The target was a restriction endonuclease from Actinomycetes, possibly a single domain of it: MAQVDPSVRPASLRDVECLWLTAMTESADCVYFSLAGYAEEARARADQLRVPLFVLDLTGTPQPVNAMADALDAGDA

The starting antibody Fv, numbered sequentially along each chain: VH: EVQLVQSGAEVKKPGSSVKVSCKASGGSIRKSLISWVRQAPGQGLEWMGGYAVRYGTENYAQKFQGRVTITADESTSTAYMELSSLRSEDTAVYYCARLVRDSSSRSSNSLNFVFYWGQGTLVTVSS VL: DIQMTQSPSSLSASVGDRVTITCRASQSDSYFLNWYQQKPGKAPKLLIYDISNLKSGVPSRFSGSGSGTDFTLTISSLQPEDFATYYCQQWSPLSMTFGQGTKLEIK

Predicted structure:
Amino acid sequence: MAQVDPSVRPASLRDVECLWLTAMTESADCVYFSLAGYAEEARARADQLRVPLFVLDLTGTPQPVNAMADALDAGDA
Amino acid sequence: EVQLVQSGAEVKKPGSSVKVSCKASGGSIRKSLISWVRQAPGQGLEWMGGYAVRYGTENYAQKFQGRVTITADESTSTAYMELSSLRSEDTAVYYCARLVRDSSSRSSNSLNFVFYWGQGTLVTVSS
Amino acid sequence: DIQMTQSPSSLSASVGDRVTITCRASQSDSYFLNWYQQKPGKAPKLLIYDISNLKSGVPSRFSGSGSGTDFTLTISSLQPEDFATYYCQQWSPLSMTFGQGTKLEIK
């Protein structure tokens, strides 16, 4: 389950947690894409929950933000 | 429809371990966050830890870190909690609780995650 | 860790009374806030989830409200079957804390 967040506000702790909970109850893996990045506590929680985090650059290209996203990007998933 | 049935009461000696089971019916436990909560006689509810079966992700309350292990067997839809190095103050009723998204609420923006609870398992630790 | 401070610790009231139980979180971080009823020898029963949503099958005399760090469970007209202990619960993925409970006794 991919969340593409077009918001100009950084993704919050609740945004990351709700994506994770929703994906789990739908029997899916989850990935978060944000335009404005992530609040510090949201990034920390994503690392704990092993959620890949990406930020979309000015061209719309996803850039990995955490180790889980680095691994996914490197694996050409 | 979601039901959680826990294993029966146990009497244990100090220093031993106990493993309580929690069998789920209705839906795959892979869709669940499983939590274990205990209640000593006359006391309040105390969270011990949680486990997300799909992701293999676990977290334990600091008080129990090192003594508690939560596991799951998806083929039998059963979660387990093992508590080691038992002391008399570990005498309590142990509950499992399963997080479920309540599908009867069809609001797509609703955050309707609820816990369903097992019946509890009394563990008595005595000499 | 978030701490939940529940008040009062115990309460005596008459049938028909309006009862209010409060719960204060030590932090205003993101979390879900629930209320449970527990009768002796029974597992906790969910009344209210995510601050104010009434669980299906729970009587409408129960309601929840609050924001930030302050939350309230209200019973608008107390019934004899409402004597129990009540708990607030905050939770997030892989974390959970309960208030210490409020024992409600009916005069």

All structures and binding changes described here were computed from predicted interfaces, not measured.

The first design combined heavy-chain Arg101→Tyr + Phe113→Gln, and the bottom line was far poorer predicted binding. In the starting CDR-H3, Arg101 had formed a salt bridge with target Glu26 and rested against Thr25, while Phe113 covered target Leu21 and Thr25. The variant could not be placed reliably on the target. Removing a charge pair and a hydrophobic contact together may have been too costly, and the starting design remained the incumbent.

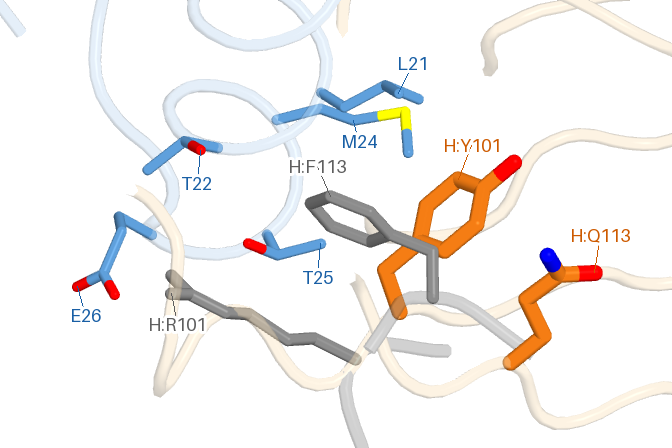
Heavy-chain Arg101→Tyr + Phe113→Gln near target Leu21, Thr25 and Glu26, with old side chains gray, new ones orange and target residues blue. Only one of the repeated predictions is pictured each time, with dashes for its possible hydrogen bonds; the text goes by what most predictions agree on, which may be fewer bonds.

With heavy-chain Leu111→Trp + light-chain Ser92→Tyr, predicted affinity came out behind the incumbent's. In CDR-H3, Trp111 kept the leucine's contact with target Cys18 and added Arg14. In CDR-L3, Tyr92 lay against target Arg45, which serine had only grazed. The added contacts did not explain the loss, and both substitutions were dropped.

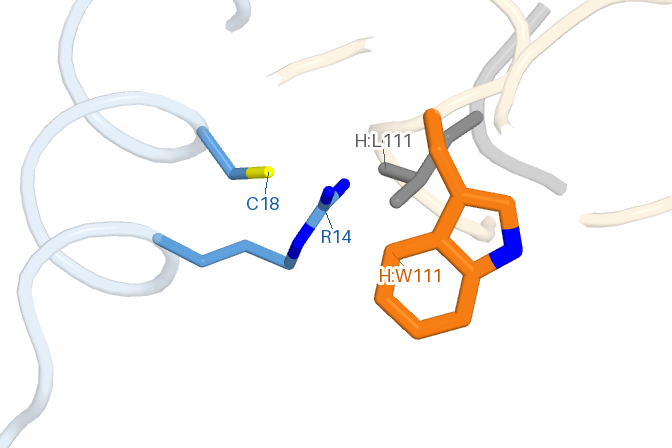
Heavy-chain Leu111→Trp beside target Arg14 and Cys18.

The model indicated that heavy-chain Arg54→Lys left the interface about as strong as before. This CDR-H2 residue still lay along target loop residues Ser27 and Ala28 and paired with Asp29, although its hydrogen bond to the Ala28 backbone was lost. Either cation apparently served, and arginine stayed.

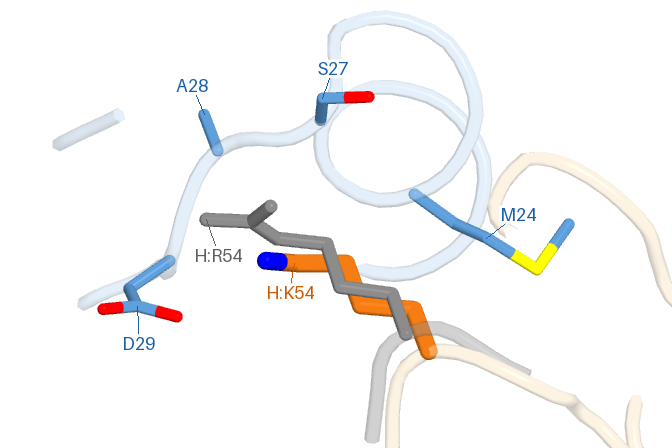
Heavy-chain Arg54→Lys beside target Ser27, Ala28 and Asp29.

For heavy-chain Lys31→Asn, in CDR-H1, the prediction was essentially unchanged binding. Lysine had touched target Thr25 and Ser27, whereas the shorter asparagine reached only Ser27 and hydrogen-bonded to it. Heavy-chain Arg54 meanwhile lost its bond to target Ala28. Gains and losses seemed to cancel, and the incumbent stood.

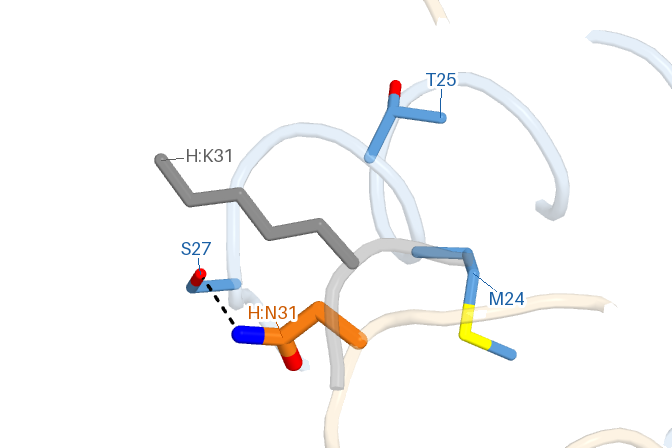
Heavy-chain Lys31→Asn near target Thr25 and Ser27.

The computed affinity of the light-chain Ser92→Arg variant came out ahead. Serine had scarcely reached target Glu17 or Arg45, but arginine lay against Glu17 and formed a salt bridge with it. That pairing probably outweighed the like charge of nearby Arg45. Heavy-chain Tyr55 also exchanged a hydrogen bond to the target backbone at Ala28 for one at Trp20. This design became the incumbent.

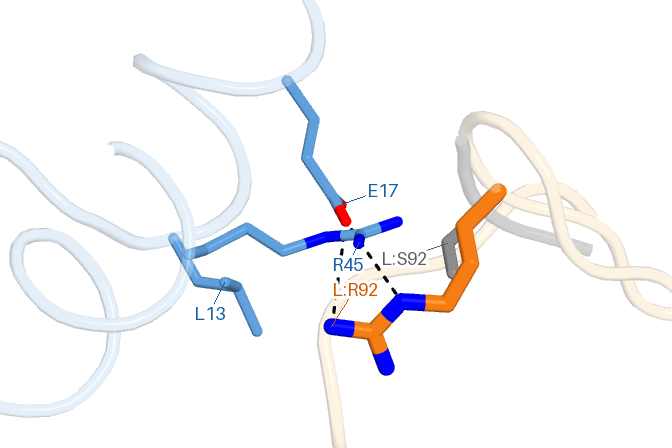
Light-chain Ser92→Arg with target Leu13, Glu17 and Arg45.

According to the model, light-chain Phe32→Val left binding roughly intact. The CDR-L1 phenylalanine had leaned on target Arg14 and Leu21, while the smaller valine made no lasting contact. Heavy-chain Leu111 gained a contact with Arg14, perhaps compensating. The ring appeared dispensable, but its removal brought no advantage and was not carried forward.

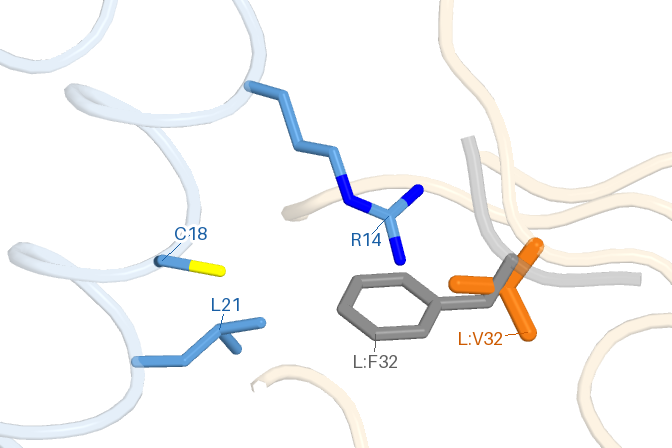
Light-chain Phe32→Val near target Arg14, Cys18 and Leu21.

Light-chain Phe32→Arg + Pro93→Leu gave far poorer predicted binding. Pro93, in CDR-L3, had nestled among target Glu17, Trp20, Leu21 and Leu49, with a backbone hydrogen bond to Arg45. No dependable bound arrangement emerged for the variant. Arginine may have been repelled by target Arg14, or leucine may have fitted the proline's site badly. The pair was discarded.

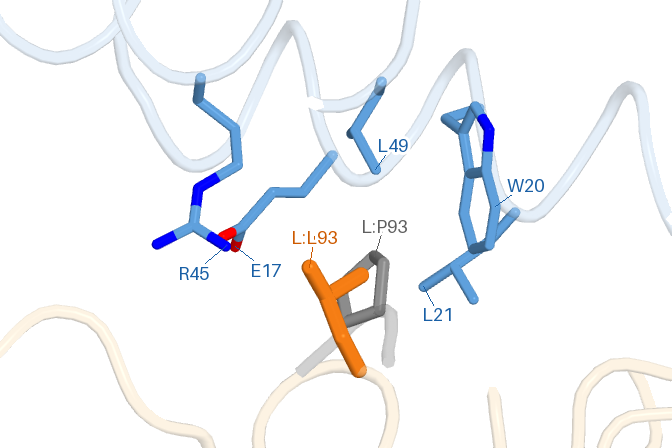
Light-chain Pro93→Leu among target Glu17, Trp20, Leu21, Arg45 and Leu49.

Set against the incumbent, heavy-chain Arg54→Lys + Thr57→Leu came out ahead in predicted affinity. Lys54 kept the hydrogen bond to the target Ala28 backbone but shifted toward Met24, giving up the Asp29 salt bridge. Further along CDR-H2, Thr57 had only brushed target Arg50, whereas leucine settled against both Leu49 and Arg50. Because Arg54→Lys alone had been neutral in an earlier background, the new nonpolar contact was the likelier source of the gain. Both substitutions entered the incumbent.

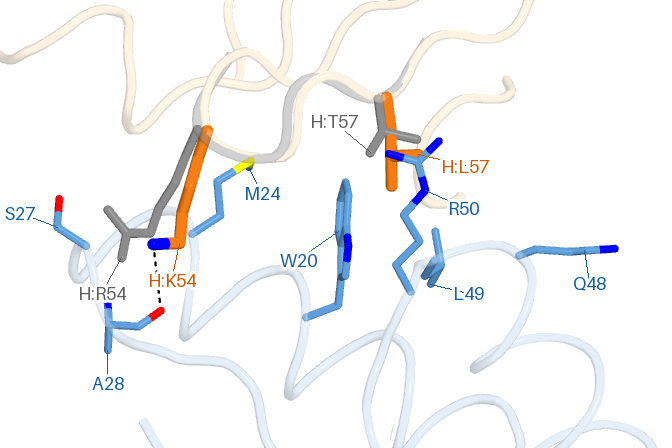
Heavy-chain Arg54→Lys + Thr57→Leu with target Met24, Ala28, Leu49 and Arg50.

The model found that heavy-chain Phe113→Tyr + light-chain Phe32→Trp left the strength of the interface about the same. Tyr113 retained its contacts with target Leu21 and Thr25 and added a hydrogen bond to Thr25. Trp32 extended the old contact with target Arg14 and Leu21 to Glu17 and Cys18. Burying a hydroxyl carries a desolvation cost, which might have offset these additions. The incumbent was retained.

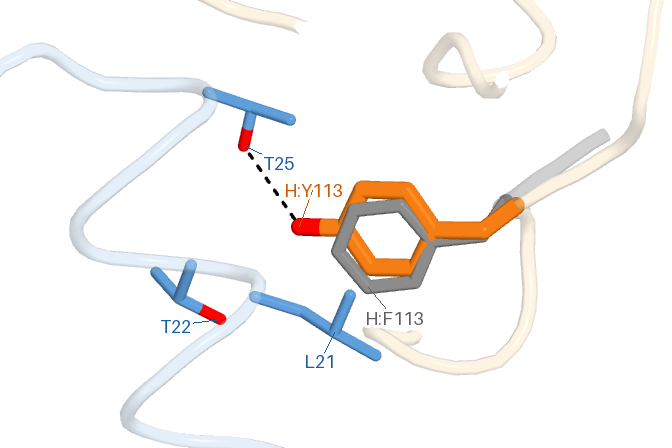
Heavy-chain Phe113→Tyr beside target Leu21, Thr22 and Thr25.

For heavy-chain Gly56→Asp + light-chain Phe32→Trp, the net result was improved predicted binding. The broad indole again spanned target Arg14, Glu17, Cys18 and Leu21 along one helix. Asp56, in CDR-H2, made only glancing contact with target Arg50, as glycine had, although a longer-range attraction was possible. Tryptophan supplied the visible new contacts, but its previous pairing had been neutral, so neither substitution could take sole credit. Both were carried forward.

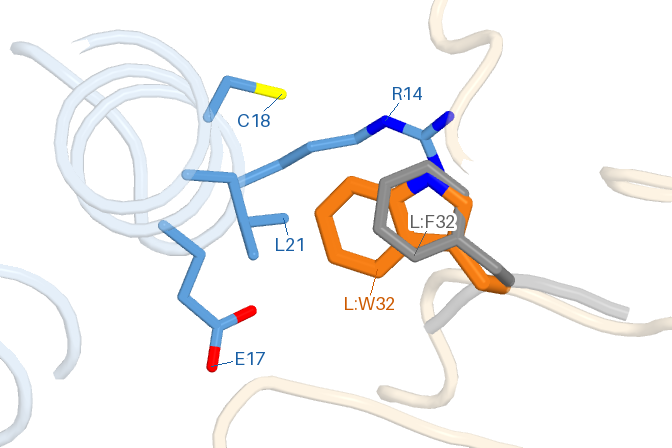
Light-chain Phe32→Trp with target Arg14, Glu17, Cys18 and Leu21.

The light-chain Arg92→Asp + Pro93→Val variant fell behind the incumbent in predicted affinity. Charge reversal at position 92 traded the salt bridge with target Glu17 for one with Arg45 and put two carboxylates close together. Val93 kept the proline's neighbours, but its backbone hydrogen bond moved from Arg45 to Glu17. Heavy-chain Leu33, Lys54 and Tyr55 also lost interactions with the target helix, suggesting that the disturbance had spread. Neither substitution was kept.

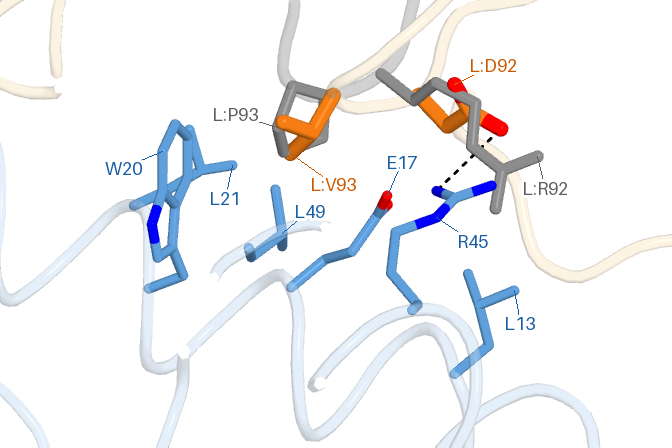
Light-chain Arg92→Asp + Pro93→Val near target Glu17, Trp20, Leu21, Arg45 and Leu49.

In the model, heavy-chain Lys54→Arg + light-chain Asp29→Asn left binding much as it was. The restored arginine gave up target Ala23, kept Met24 and hydrogen-bonded to the backbone of both Ser27 and Ala28. Light-chain position 29, in CDR-L1, did not engage the target steadily in either form. The two cations again seemed interchangeable, and the incumbent stood.

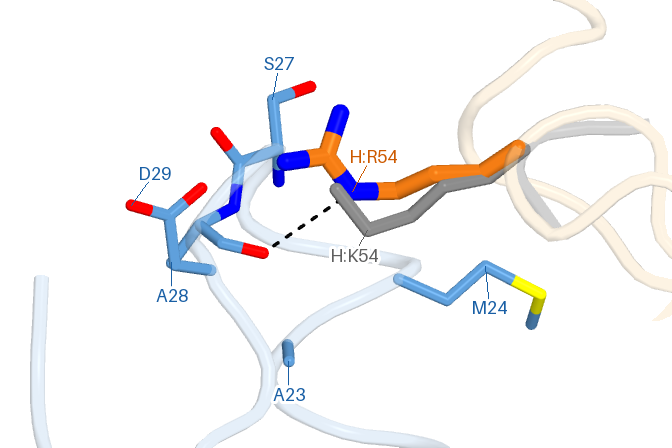
Heavy-chain Lys54→Arg with target Ala23, Met24, Ser27 and Ala28.

The verdict on heavy-chain Leu111→Trp + light-chain Leu94→Val was poorer predicted binding. Trp111 still touched target Cys18, and Val94, in CDR-L3, still touched target Trp20. Nearby, however, light-chain Tyr31 lost its backbone hydrogen bond to target Arg14, and light-chain Arg92 fitted less closely against Glu17. Both designs containing Trp111 had now fallen behind, hinting that its bulk was unwelcome, though it was never tested alone. The pair was set aside.

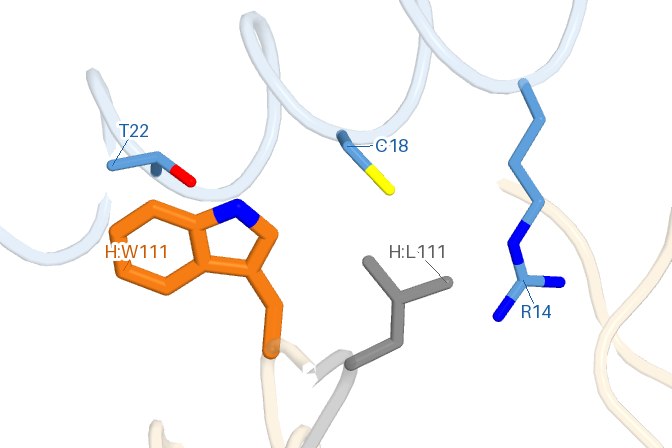
Heavy-chain Leu111→Trp near target Arg14, Cys18 and Thr22.

The expected affinity of the light-chain Pro93→Ser variant was lower than the incumbent's. Serine added hydrogen bonds to target Glu17 and stayed against Trp20 and Leu49, but lost the proline's close fit with Glu17 and Leu21. Polar bonds apparently could not replace a compact ring that both filled the site and restrained the loop, which would also fit the losses with leucine and valine. Proline was retained.

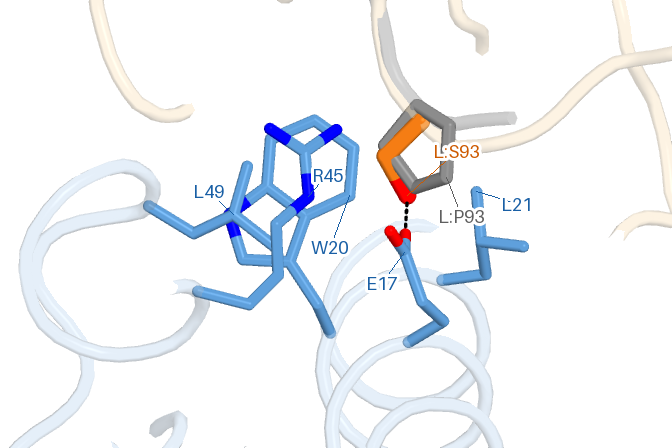
Light-chain Pro93→Ser among target Glu17, Trp20, Leu21, Arg45 and Leu49.

The model indicated that heavy-chain Tyr55→Leu + light-chain Tyr31→Asp weakened the interface. Leu55 still met target Trp20 and Met24, but lacked the tyrosine's hydrogen bonds to their backbone and its reach to Cys30. A new backbone bond to target Arg50 evidently did not make up for the pair's losses. In CDR-L1, Asp31 only skimmed target Arg14 despite its complementary charge, whereas tyrosine had lain against that residue and bonded to it through the backbone. Either change could have been responsible, and both tyrosines stayed.

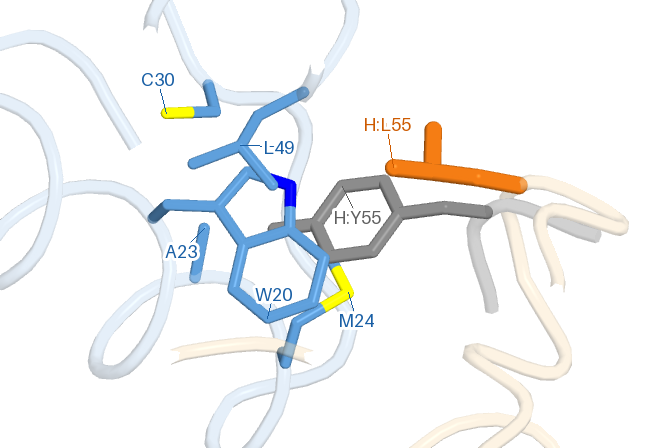
Heavy-chain Tyr55→Leu with target Trp20, Met24 and Cys30.

The best design overall carried heavy-chain Arg54→Lys + Gly56→Asp + Thr57→Leu and light-chain Phe32→Trp + Ser92→Arg. Its interface was modelled with confidence, and it was predicted to bind far better than the starting antibody.

Its sequence was: VH: EVQLVQSGAEVKKPGSSVKVSCKASGGSIRKSLISWVRQAPGQGLEWMGGYAVKYDLENYAQKFQGRVTITADESTSTAYMELSSLRSEDTAVYYCARLVRDSSSRSSNSLNFVFYWGQGTLVTVSS VL: DIQMTQSPSSLSASVGDRVTITCRASQSDSYWLNWYQQKPGKAPKLLIYDISNLKSGVPSRFSGSGSGTDFTLTISSLQPEDFATYYCQQWRPLSMTFGQGTKLEIK

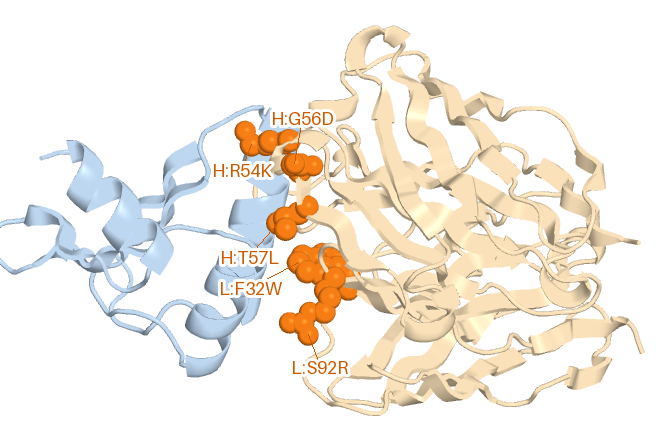
The whole final complex, with the target pale blue, the antibody pale orange and side chains that differ from the start shown as orange spheres.

Taken together, the predictions favored nonpolar cover over the target helix bearing Trp20, Leu21, Met24 and Thr25. Light-chain Pro93, seated between that helix and Leu49, had the clearest support. Around it, the favored design had aromatic residues at heavy-chain 55 and 113 and light-chain 31, 32 and 91, leucine at heavy-chain 111, and another leucine at heavy-chain 57 reaching target Leu49 and Arg50. Most of these preferences rested on paired substitutions or on modelled contacts alone.

At the margins, the predictions favored complementary charges: light-chain Arg92 for target Glu17 and, less directly supported, heavy-chain Arg101 for Glu26 and light-chain Asp50 for Arg14. Heavy-chain 54 accepted either lysine or arginine beside the target loop. The changes to avoid were replacing light-chain Pro93 and, more tentatively, enlarging heavy-chain Leu111, placing an acid beside target Glu17, or stripping the aromatic rings from heavy-chain 55 and 113.